# What does this target ask of an antibody?

Target, a DUF952 domain-containing protein from Chloroflexota (possibly one domain of it): MIYHIVPKQVWQEQPSGQPYRHASLESEGFIHCTGTPPLLVRVANHFYGDVPGDFAILCIDEAKVQAPVQWEPVGEHEFPHIYGPLNLDAVMGVVAFPRNALGKFLLPPELTEE

Starting antibody Fv, heavy and light variable domains: VH: QVQLVQSGAEVKKPGSSVKVSCKASGGSISDNPVSWVRQAPGQGLEWMGWILPDFGYTNYAQKFQGRVIITADESSNTAYMELNSLKSEDTAVYYCAKARYIIDVRTGHILSSVLDIWGQGTMVTVSS VL: DIVLTQTPLSLPVSLGDQASISCRSSQSLDDSNGNQVFHWYLQKPGQSPKLLIYKVSDRASGVPDRFSGSGSGTDFTLKISRVEAEDLGVYFCSQDRFMKSVTFGAGTKLELK

Computed backbone of the complex, before any changes:
Amino acid sequence: MIYHIVPKQVWQEQPSGQPYRHASLESEGFIHCTGTPPLLVRVANHFYGDVPGDFAILCIDEAKVQAPVQWEPVGEHEFPHIYGPLNLDAVMGVVAFPRNALGKFLLPPELTEE
Amino acid sequence: QVQLVQSGAEVKKPGSSVKVSCKASGGSISDNPVSWVRQAPGQGLEWMGWILPDFGYTNYAQKFQGRVIITADESSNTAYMELNSLKSEDTAVYYCAKARYIIDVRTGHILSSVLDIWGQGTMVTVSS
Amino acid sequence: DIVLTQTPLSLPVSLGDQASISCRSSQSLDDSNGNQVFHWYLQKPGQSPKLLIYKVSDRASGVPDRFSGSGSGTDFTLKISRVEAEDLGVYFCSQDRFMKSVTFGAGTKLELK
Repeated sequence: MIYHIVPKQVWQEQPSGQPYRHASLESEGFIHCTGTPPLLVRVANHFYGDVPGDFAILCIDEAKVQAPVQWEPVGEHEFPHIYGPLNLDAVMGVVAFPRNALGKFLLPPELTEE
Repeated sequence: QVQLVQSGAEVKKPGSSVKVSCKASGGSISDNPVSWVRQAPGQGLEWMGWILPDFGYTNYAQKFQGRVIITADESSNTAYMELNSLKSEDTAVYYCAKARYIIDVRTGHILSSVLDIWGQGTMVTVSS
Repeated sequence: DIVLTQTPLSLPVSLGDQASISCRSSQSLDDSNGNQVFHWYLQKPGQSPKLLIYKVSDRASGVPDRFSGSGSGTDFTLKISRVEAEDLGVYFCSQDRFMKSVTFGAGTKLELK
């Protein structure tokens, strides 16, 4: 299972039956994902901690992703990058990304074992 | 209000190394990227590289690849830049700068960063 | 690598003049969504650089509205409607793509005639 952070409204407005295309495909050539829920929380707080609004997590079965997936090092960690549009049948679930009163992202209860 | 305070001026001989420190106060060194930028006397700004302290990941400008080492120590709330094999053309003021991300909240796309908070600069003079 | 070319390198003015500084990029800085990763910094005499304008036209906190930025693609302009003494210094254009390199122009020195 790999994980992708997206604003809740962006996912709600995603056309059904169309592959998911994040803007990073054009600017960087790939969709950013994270390999574990604890690391995902760190990524969310680092990049989105000061951004208001609700976020969601796409839970993605890597084995079902049609585009190439490359695990690339960033410091001490490796991050999966999806090099193309994400086929929706690889999305096994969508989980709300909770924040506390200070806006800090918290580990969702649905992902506590990962 | 975050502030960045750098170590004092240094005079070095050619072939030696310098390590400049950049201590954050009023906030964490780790929560945003830290860039190092230098300015030779009478010249423009030259980006040397950045670090993501939360992840220990660095990216260096091609010109400095192999000579520059950028590190951070969360426990002391301090970033460092070390420049090796110094030459006279490395005489410059060295700045640290803490970035702020720019994101399109409607798409979740991180567009850019800007060098929002700058240290006071550290003069490094390389002379025989 | 992206190259930013500023013109002029020196801009002598009288106080109250309008000033205009240009910056040209070797590559387009537009994305398909109309976003640009282009910024301006001001370095006043004896000071560290400071962010002036980001995303082409958005003023940083505390920057007066006499400063305006414009442009797209490869061509960008900074204008000062009425130059004040506190505006003197060196203006740098910059590009900064997420998790990539940062590039600066050579600078434009705004100075009194």

Where does the antibody sit? Its modelled site on the target combines helix residues (Val10, Ala23, Ser24, Glu26, Ser27, Leu39, Arg42, Val43, His46, Phe47, Tyr48), strand residues (Pro7, Phe55, Val74, His77) and loop residues (His22, Val51, Gly75, Glu76). Much of it is nonpolar or aromatic, with charge at Arg42 and Glu26. The heavy chain makes most of the contacts, through CDR-H2 and CDR-H3.

No laboratory measurements were made: the structures and the binding outcomes below are all computed. Antibody residues are numbered sequentially along each chain. Each variant is compared with the incumbent, the best design so far.

## 1. Can heavy Y57L and light F98N replace two aromatic rings?

In the starting design, heavy Tyr57 in CDR-H2 lies against the target's Val74 and Gly75, while light Phe98 in CDR-L3 rests on Phe47. The mutations put leucine and asparagine there.

Together they are predicted to weaken binding, so the incumbent stays. Neither new side chain has a reliable modelled position. Losing two aromatic surfaces may be the reason, but the pair doesn't show which loss matters more.

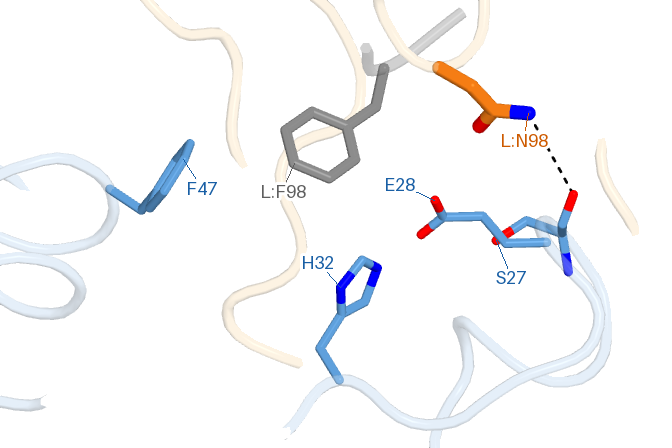
Light F98N near target residues Ser27, Glu28, His32 and Phe47, with the old side chain in gray, the new one in orange and the target in blue. Here and below, any dashes link polar atoms that lie close in one sampled model; the discussion ignores those that don't recur across predictions.

## 2. Do close relatives work at heavy F55Y and I103L?

Heavy Phe55, in CDR-H2, touches Val43, His46, Phe47 and Phe79 of the target. Heavy Ile103, in CDR-H3, touches Tyr48 and Val51. Both mutations are conservative: tyrosine keeps the ring and adds a hydroxyl, and leucine keeps the size but changes the shape.

This variant is computed to be unfavorable, and the incumbent is kept. The model can't place either replacement with confidence. Tyrosine's extra bulk and polarity may suit position 55 poorly, though the leucine could equally be at fault.

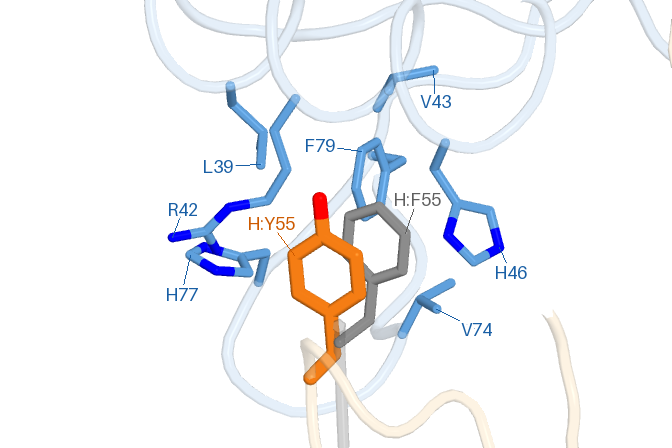
Heavy F55Y, laid onto the earlier design's pose, near target residues Leu39, Arg42, Val43, His46, Val74, His77 and Phe79.

## 3. What does one extra carbon do in heavy D54E, alongside N32S?

Heavy Asp54 in CDR-H2 hydrogen-bonds to the target's His46 and lies against it. Heavy Asn32 in CDR-H1 only grazes the same histidine.

The pair is predicted to strengthen binding by a large margin and becomes the incumbent. Glu54 now forms a salt bridge with Arg42, its backbone hydrogen-bonds to that residue, and it still rests on His46. Ser32 grazes His46 much as Asn32 did. Elsewhere, Phe55 gains His77 and Ile103 loses Val51. Glutamate's longer acidic side chain probably helps it reach Arg42, although the serine's share is untested.

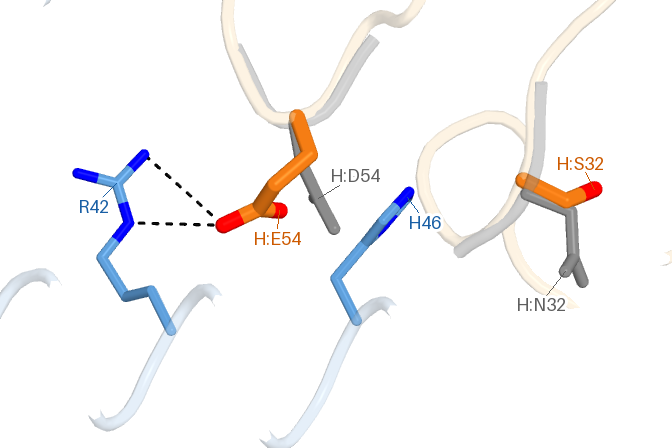
Heavy D54E and N32S near target residues Arg42 and His46.

## 4. Is there room for a methyl group at heavy G108A?

Heavy Gly108, in CDR-H3, has no side chain; its backbone hydrogen-bonds to the target's Tyr48. Alanine adds a single methyl group.

This lone mutation is expected to help, and the variant is the new incumbent. Ala108 keeps the backbone bond and adds contact with Pro7 and Tyr48. Ile103 regains Val51, while Thr107 loses Ala23. The small nonpolar group probably fills a little space beside Pro7 and Tyr48.

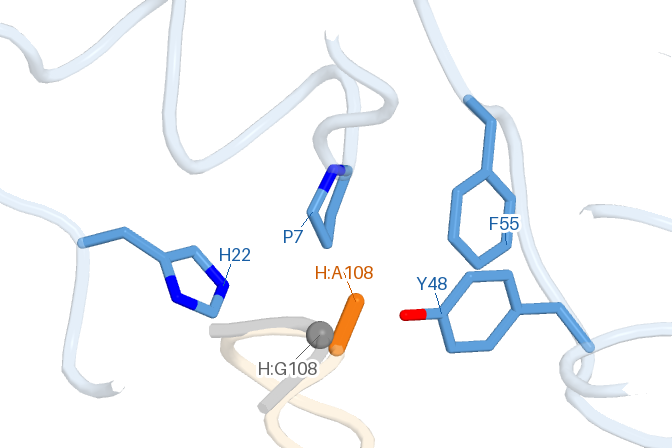
Heavy G108A near target residues Pro7, His22, Tyr48 and Phe55.

## 5. Can the site take charge at heavy Y57R and I103E?

Tyr57 still lies against Val74 and Gly75, and Ile103 against Tyr48 and Val51. One mutation brings a positive charge, the other a negative one.

The variant is predicted to be strongly harmful, and the incumbent stands. Neither charged side chain settles into a dependable position. Charge is probably costly beside such largely nonpolar neighbors, but the two effects can't be separated.

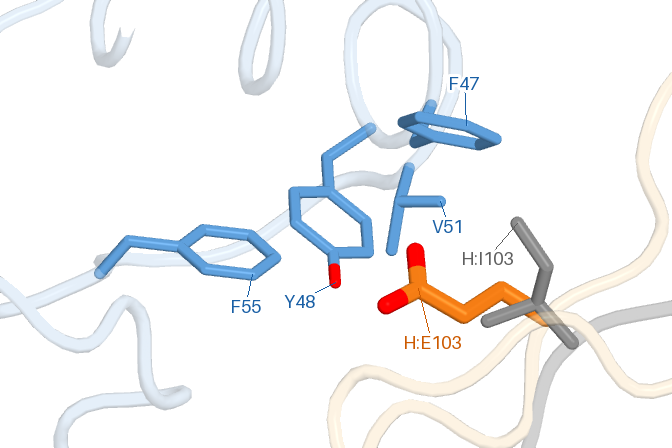
Heavy I103E near target residues Phe47, Tyr48, Val51 and Phe55.

## 6. Do heavy S30T and light K100R matter at the edge?

Heavy Ser30 in CDR-H1 barely reaches the target's His46, and light Lys100 in CDR-L3 has no lasting contact with the target. Both mutations preserve the general chemistry.

The pair is predicted to be harmless, with essentially no change, and the incumbent is retained. Thr30 still only brushes His46, and Arg100 remains without a steady partner. Light Met99 gains Val74, while light Ser32 loses its hydrogen bond to Glu26. Similar side chains with so little contact probably have little to alter.

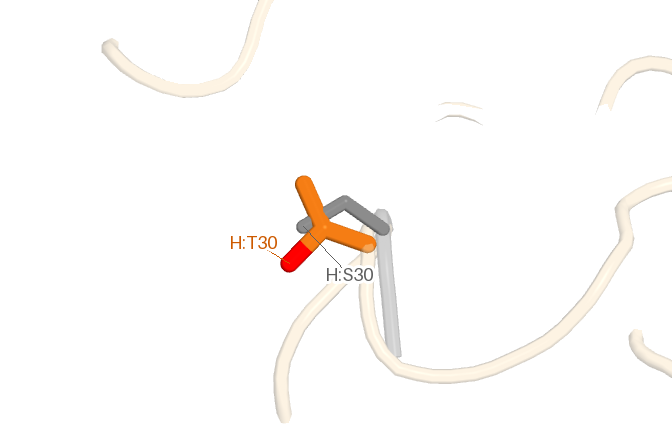
Heavy S30T, with no target residue close enough to be drawn.

## 7. What if the side chains grow and gain charge, as in heavy S30K and A108R?

Ser30 again has only slight contact with His46. Ala108 touches Pro7 and Tyr48, and its backbone hydrogen-bonds to Tyr48.

This variant is expected to hurt badly, so the incumbent remains. The model places neither lysine nor arginine convincingly. Arginine is much larger than alanine and may not fit at 108, but the lysine could also contribute.

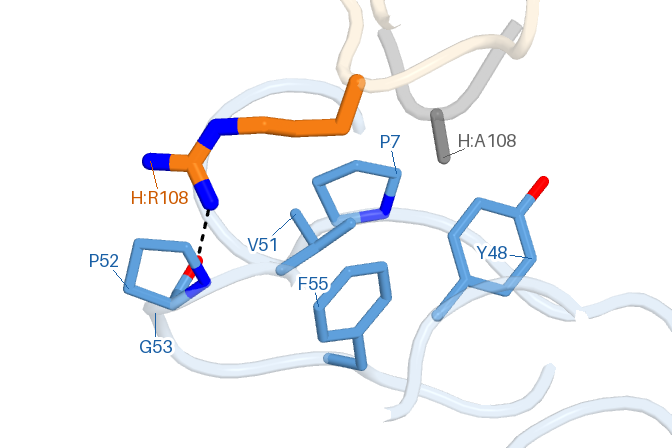
Heavy A108R near target residues Pro7, Tyr48, Val51, Pro52, Gly53 and Phe55.

## 8. Can a long nonpolar chain serve in heavy A108M, beside T107G?

Heavy Thr107 in CDR-H3 uses its backbone to hydrogen-bond to the target's His22. Next to it, Ala108 holds Pro7 and Tyr48.

The two mutations are computed to be very unfavorable, leaving the incumbent in place. Gly107 has no steady target contact. Met108 still touches Pro7, but its backbone now bonds to His22 instead of Tyr48. Phe55 gains Phe47, and heavy Val105 loses Val51. Methionine's size, glycine's flexibility or both may disturb the loop.

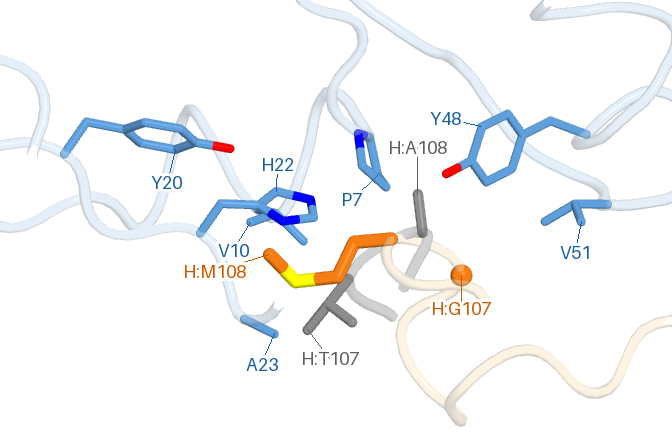
Heavy A108M and T107G near target residues Pro7, Val10, Tyr20, His22, Ala23, Tyr48 and Val51.

## 9. Can arginine stand in for a ring at heavy Y101R, with G56L nearby?

Heavy Tyr101 in CDR-H3 hydrogen-bonds to the target's His46 and lies against His46 and Phe47. Heavy Gly56 in CDR-H2 just grazes Gly75 and Glu76.

Binding is predicted to weaken sharply, and the incumbent is unchanged. Neither new residue has a trustworthy pose. Trading an aromatic ring for a charged chain is a plausible cause, though leucine at 56 isn't excluded.

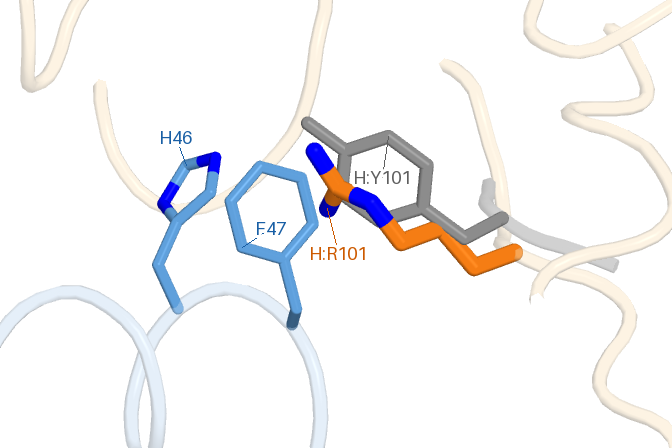
Heavy Y101R near target residues His46 and Phe47.

## 10. Do smaller, more polar groups suit heavy F55H and Y57N?

In the incumbent, Phe55 touches Leu39, Arg42, Val43, His46, His77 and Phe79, and shares a backbone-to-backbone hydrogen bond with Glu76. Tyr57 covers Val74 and Gly75.

This combination is predicted to be strongly harmful; the incumbent holds. Neither replacement is modelled with confidence. Both mutations give up nonpolar surface, which probably hurts, but their shares are unknown.

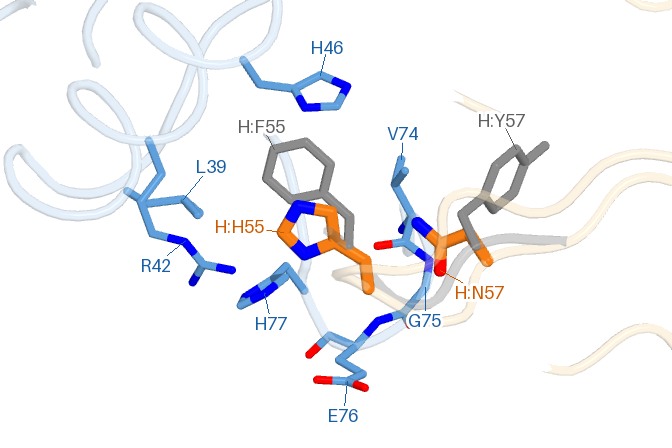
Heavy F55H and Y57N, laid onto the earlier design's pose, near target residues Leu39, Arg42, His46, Val74, Gly75, Glu76 and His77.

## 11. What follows from reversing the charge with heavy E54R, next to V105M?

Glu54 has its salt bridge and backbone hydrogen bond to Arg42, plus contact with His46. Val105, in CDR-H3, sits against Val51.

The variant is expected to hurt severely, and the incumbent continues. Arg54 merely skims Arg42 and His46, whereas Met105 keeps Val51 and adds Pro52. Like charges repel, so arginine facing Arg42 is the likelier problem, though not a proven one.

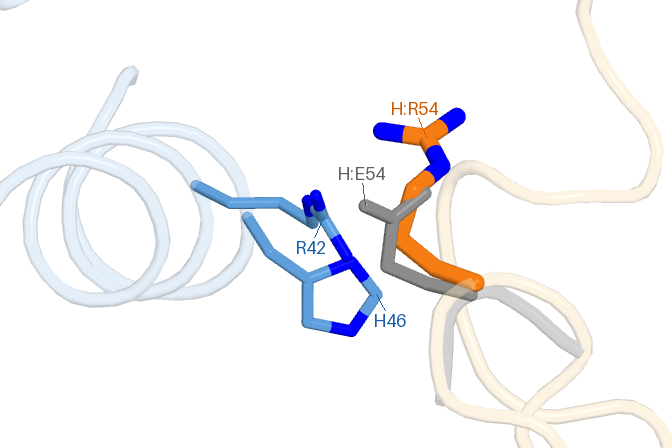
Heavy E54R near target residues Arg42 and His46.

## 12. How much rests on the rings removed by heavy F55A and light F98N?

Phe55 has the same broad set of contacts as before, and light Phe98 rests on Phe47. The first mutation leaves only a methyl group; the second brings back an asparagine already seen at this position.

Together they are computed to be highly unfavorable, and the incumbent stays. Neither new side chain is placed reliably. The loss of two large aromatic groups probably explains much of this, without showing how it divides.

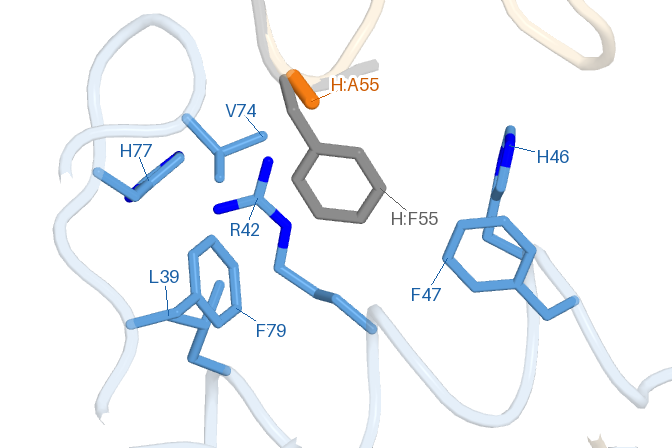
Heavy F55A, laid onto the earlier design's pose, near target residues Leu39, Arg42, His46, Phe47, Val74, His77 and Phe79.

## 13. What does heavy Y101T alone reveal?

Tyr101 hydrogen-bonds to His46 and lies against both His46 and Phe47. Threonine keeps a hydroxyl but has no ring.

This single mutation is predicted to be strongly harmful, so the incumbent is kept. Thr101 hardly reaches Phe47 and loses His46 altogether, even as Phe55 gains Phe47. The missing aromatic surface is the likely reason.

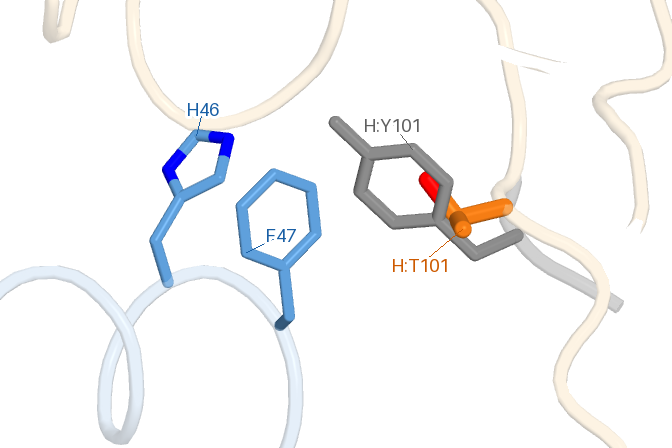
Heavy Y101T near target residues His46 and Phe47.

## 14. Is the charge needed, or will heavy E54L do?

Glu54 combines a salt bridge to Arg42, a backbone hydrogen bond to the same residue and contact with His46. Leucine is similar in size but uncharged.

Alone, it is predicted to weaken binding, and the incumbent is not replaced. Leu54 keeps the backbone bond and the His46 contact but loses the salt bridge. Heavy Arg106 gains a salt bridge with Glu13, Phe55 loses His46, and light Ser32 loses its bond to Glu26. The missing negative charge opposite Arg42 probably matters most.

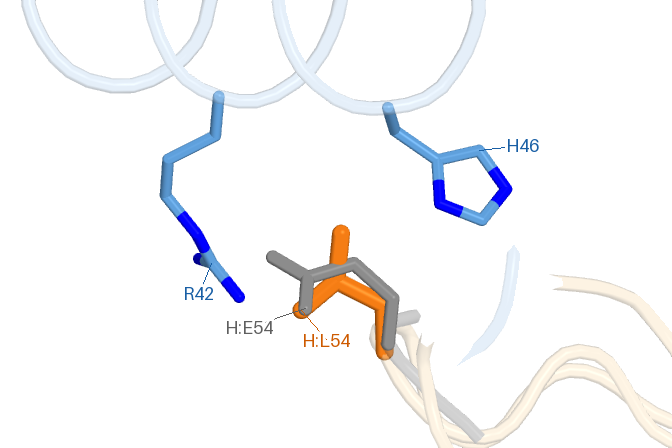
Heavy E54L near target residues Arg42 and His46.

## 15. Can threonine fill in at heavy F55T and A108T?

Phe55 spans the patch from Leu39 to Phe79, and Ala108 touches Pro7 and Tyr48. Threonine is much smaller than phenylalanine, yet larger and more polar than alanine.

The double mutation is expected to hurt badly; the incumbent survives. The model settles on no clear position for either threonine. One site probably loses needed surface while the other may become crowded, but the variant can't apportion the damage.

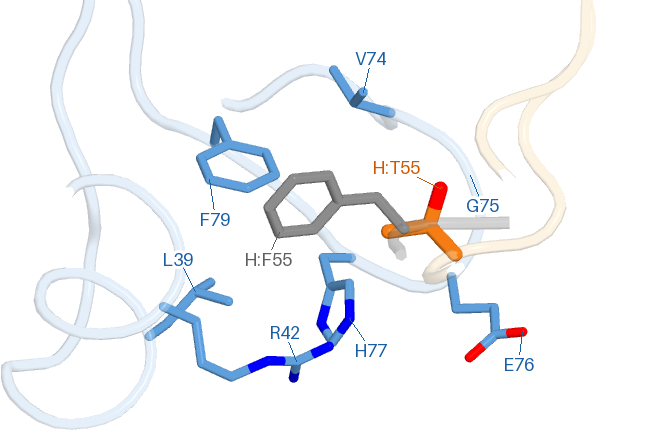
Heavy F55T, laid onto the earlier design's pose, near target residues Leu39, Arg42, Val74, Gly75, Glu76, His77 and Phe79.

## 16. Does a longer, charged side chain suit heavy H109R?

Heavy His109 in CDR-H3 touches His22, Ala23 and Ser24 and hydrogen-bonds to Ser27.

This mutation is computed to be unfavorable, and the incumbent stays. Arg109 loses His22 but keeps Ala23, Ser24 and the Ser27 bond. Phe55 gains Phe47, and Thr107 gains Ala23. With so much contact preserved, the interface doesn't clearly explain the result.

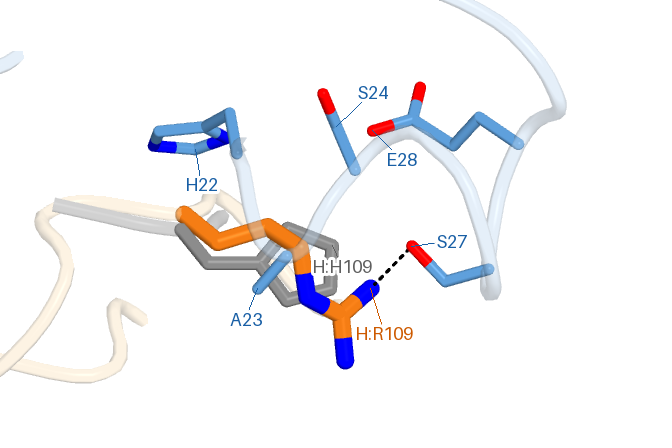
Heavy H109R near target residues His22, Ala23, Ser24, Ser27 and Glu28.

## 17. Can CDR-H2 be reshaped by heavy L52I and Y57H?

Heavy Leu52 lies against His46, and Tyr57 against Val74 and Gly75. Isoleucine is a branched relative of leucine; histidine is a smaller, more polar ring than tyrosine.

The pair is predicted to be helpful and becomes the incumbent. Ile52 keeps His46, and His57 keeps Val74 but gives up Gly75. Phe55 gains Phe47, light Phe98 trades Phe47 for Ser27, and light Ser32 loses its packing against Glu26. Histidine may work because it retains an aromatic ring, but the credit can't be divided.

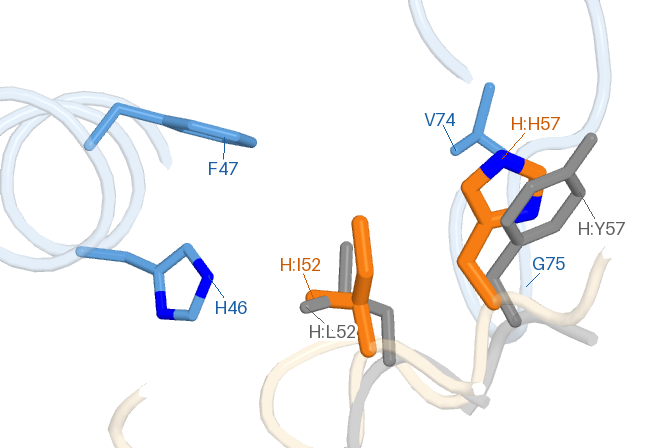
Heavy Y57H and L52I near target residues His46, Phe47, Val74 and Gly75.

## Which design finishes best, and what does this target want?

The last incumbent is the overall best, predicted to bind far more strongly than the start. It carries heavy N32S, L52I, D54E, Y57H and G108A: VH: QVQLVQSGAEVKKPGSSVKVSCKASGGSISDSPVSWVRQAPGQGLEWMGWIIPEFGHTNYAQKFQGRVIITADESSNTAYMELNSLKSEDTAVYYCAKARYIIDVRTAHILSSVLDIWGQGTMVTVSS VL: DIVLTQTPLSLPVSLGDQASISCRSSQSLDDSNGNQVFHWYLQKPGQSPKLLIYKVSDRASGVPDRFSGSGSGTDFTLKISRVEAEDLGVYFCSQDRFMKSVTFGAGTKLELK

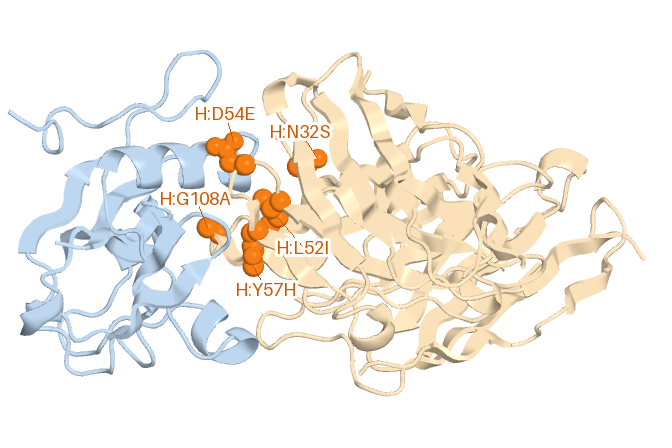
The whole final complex, with the target in pale blue, the binder in pale orange and the side chains that differ from the start as orange spheres.

The predictions favor a negative charge at heavy 54, facing Arg42. Glutamate does this in the best design, leucine alone is worse, and arginine fares badly in company. Heavy 101 favors tyrosine against His46 and Phe47: threonine alone is strongly harmful.

Heavy 55 appears to want phenylalanine. Tyrosine, histidine, alanine and threonine all lose there, though always with a partner mutation. At heavy 108, alanine beats glycine on its own; arginine, methionine and threonine lose in pairs, which suggests a tight space.

Heavy 57 may prefer an aromatic ring, since tyrosine and histidine appear in successful designs while leucine, arginine and asparagine fail in pairs. Ile103 and light Phe98 are best left alone on present evidence, also from paired tests. Histidine is favored over arginine at heavy 109, for reasons the contacts leave open.

What should be avoided? Mainly positive charge opposite Arg42, lost aromatic surface around His46 and Phe47, and bulk beside Pro7 and Tyr48.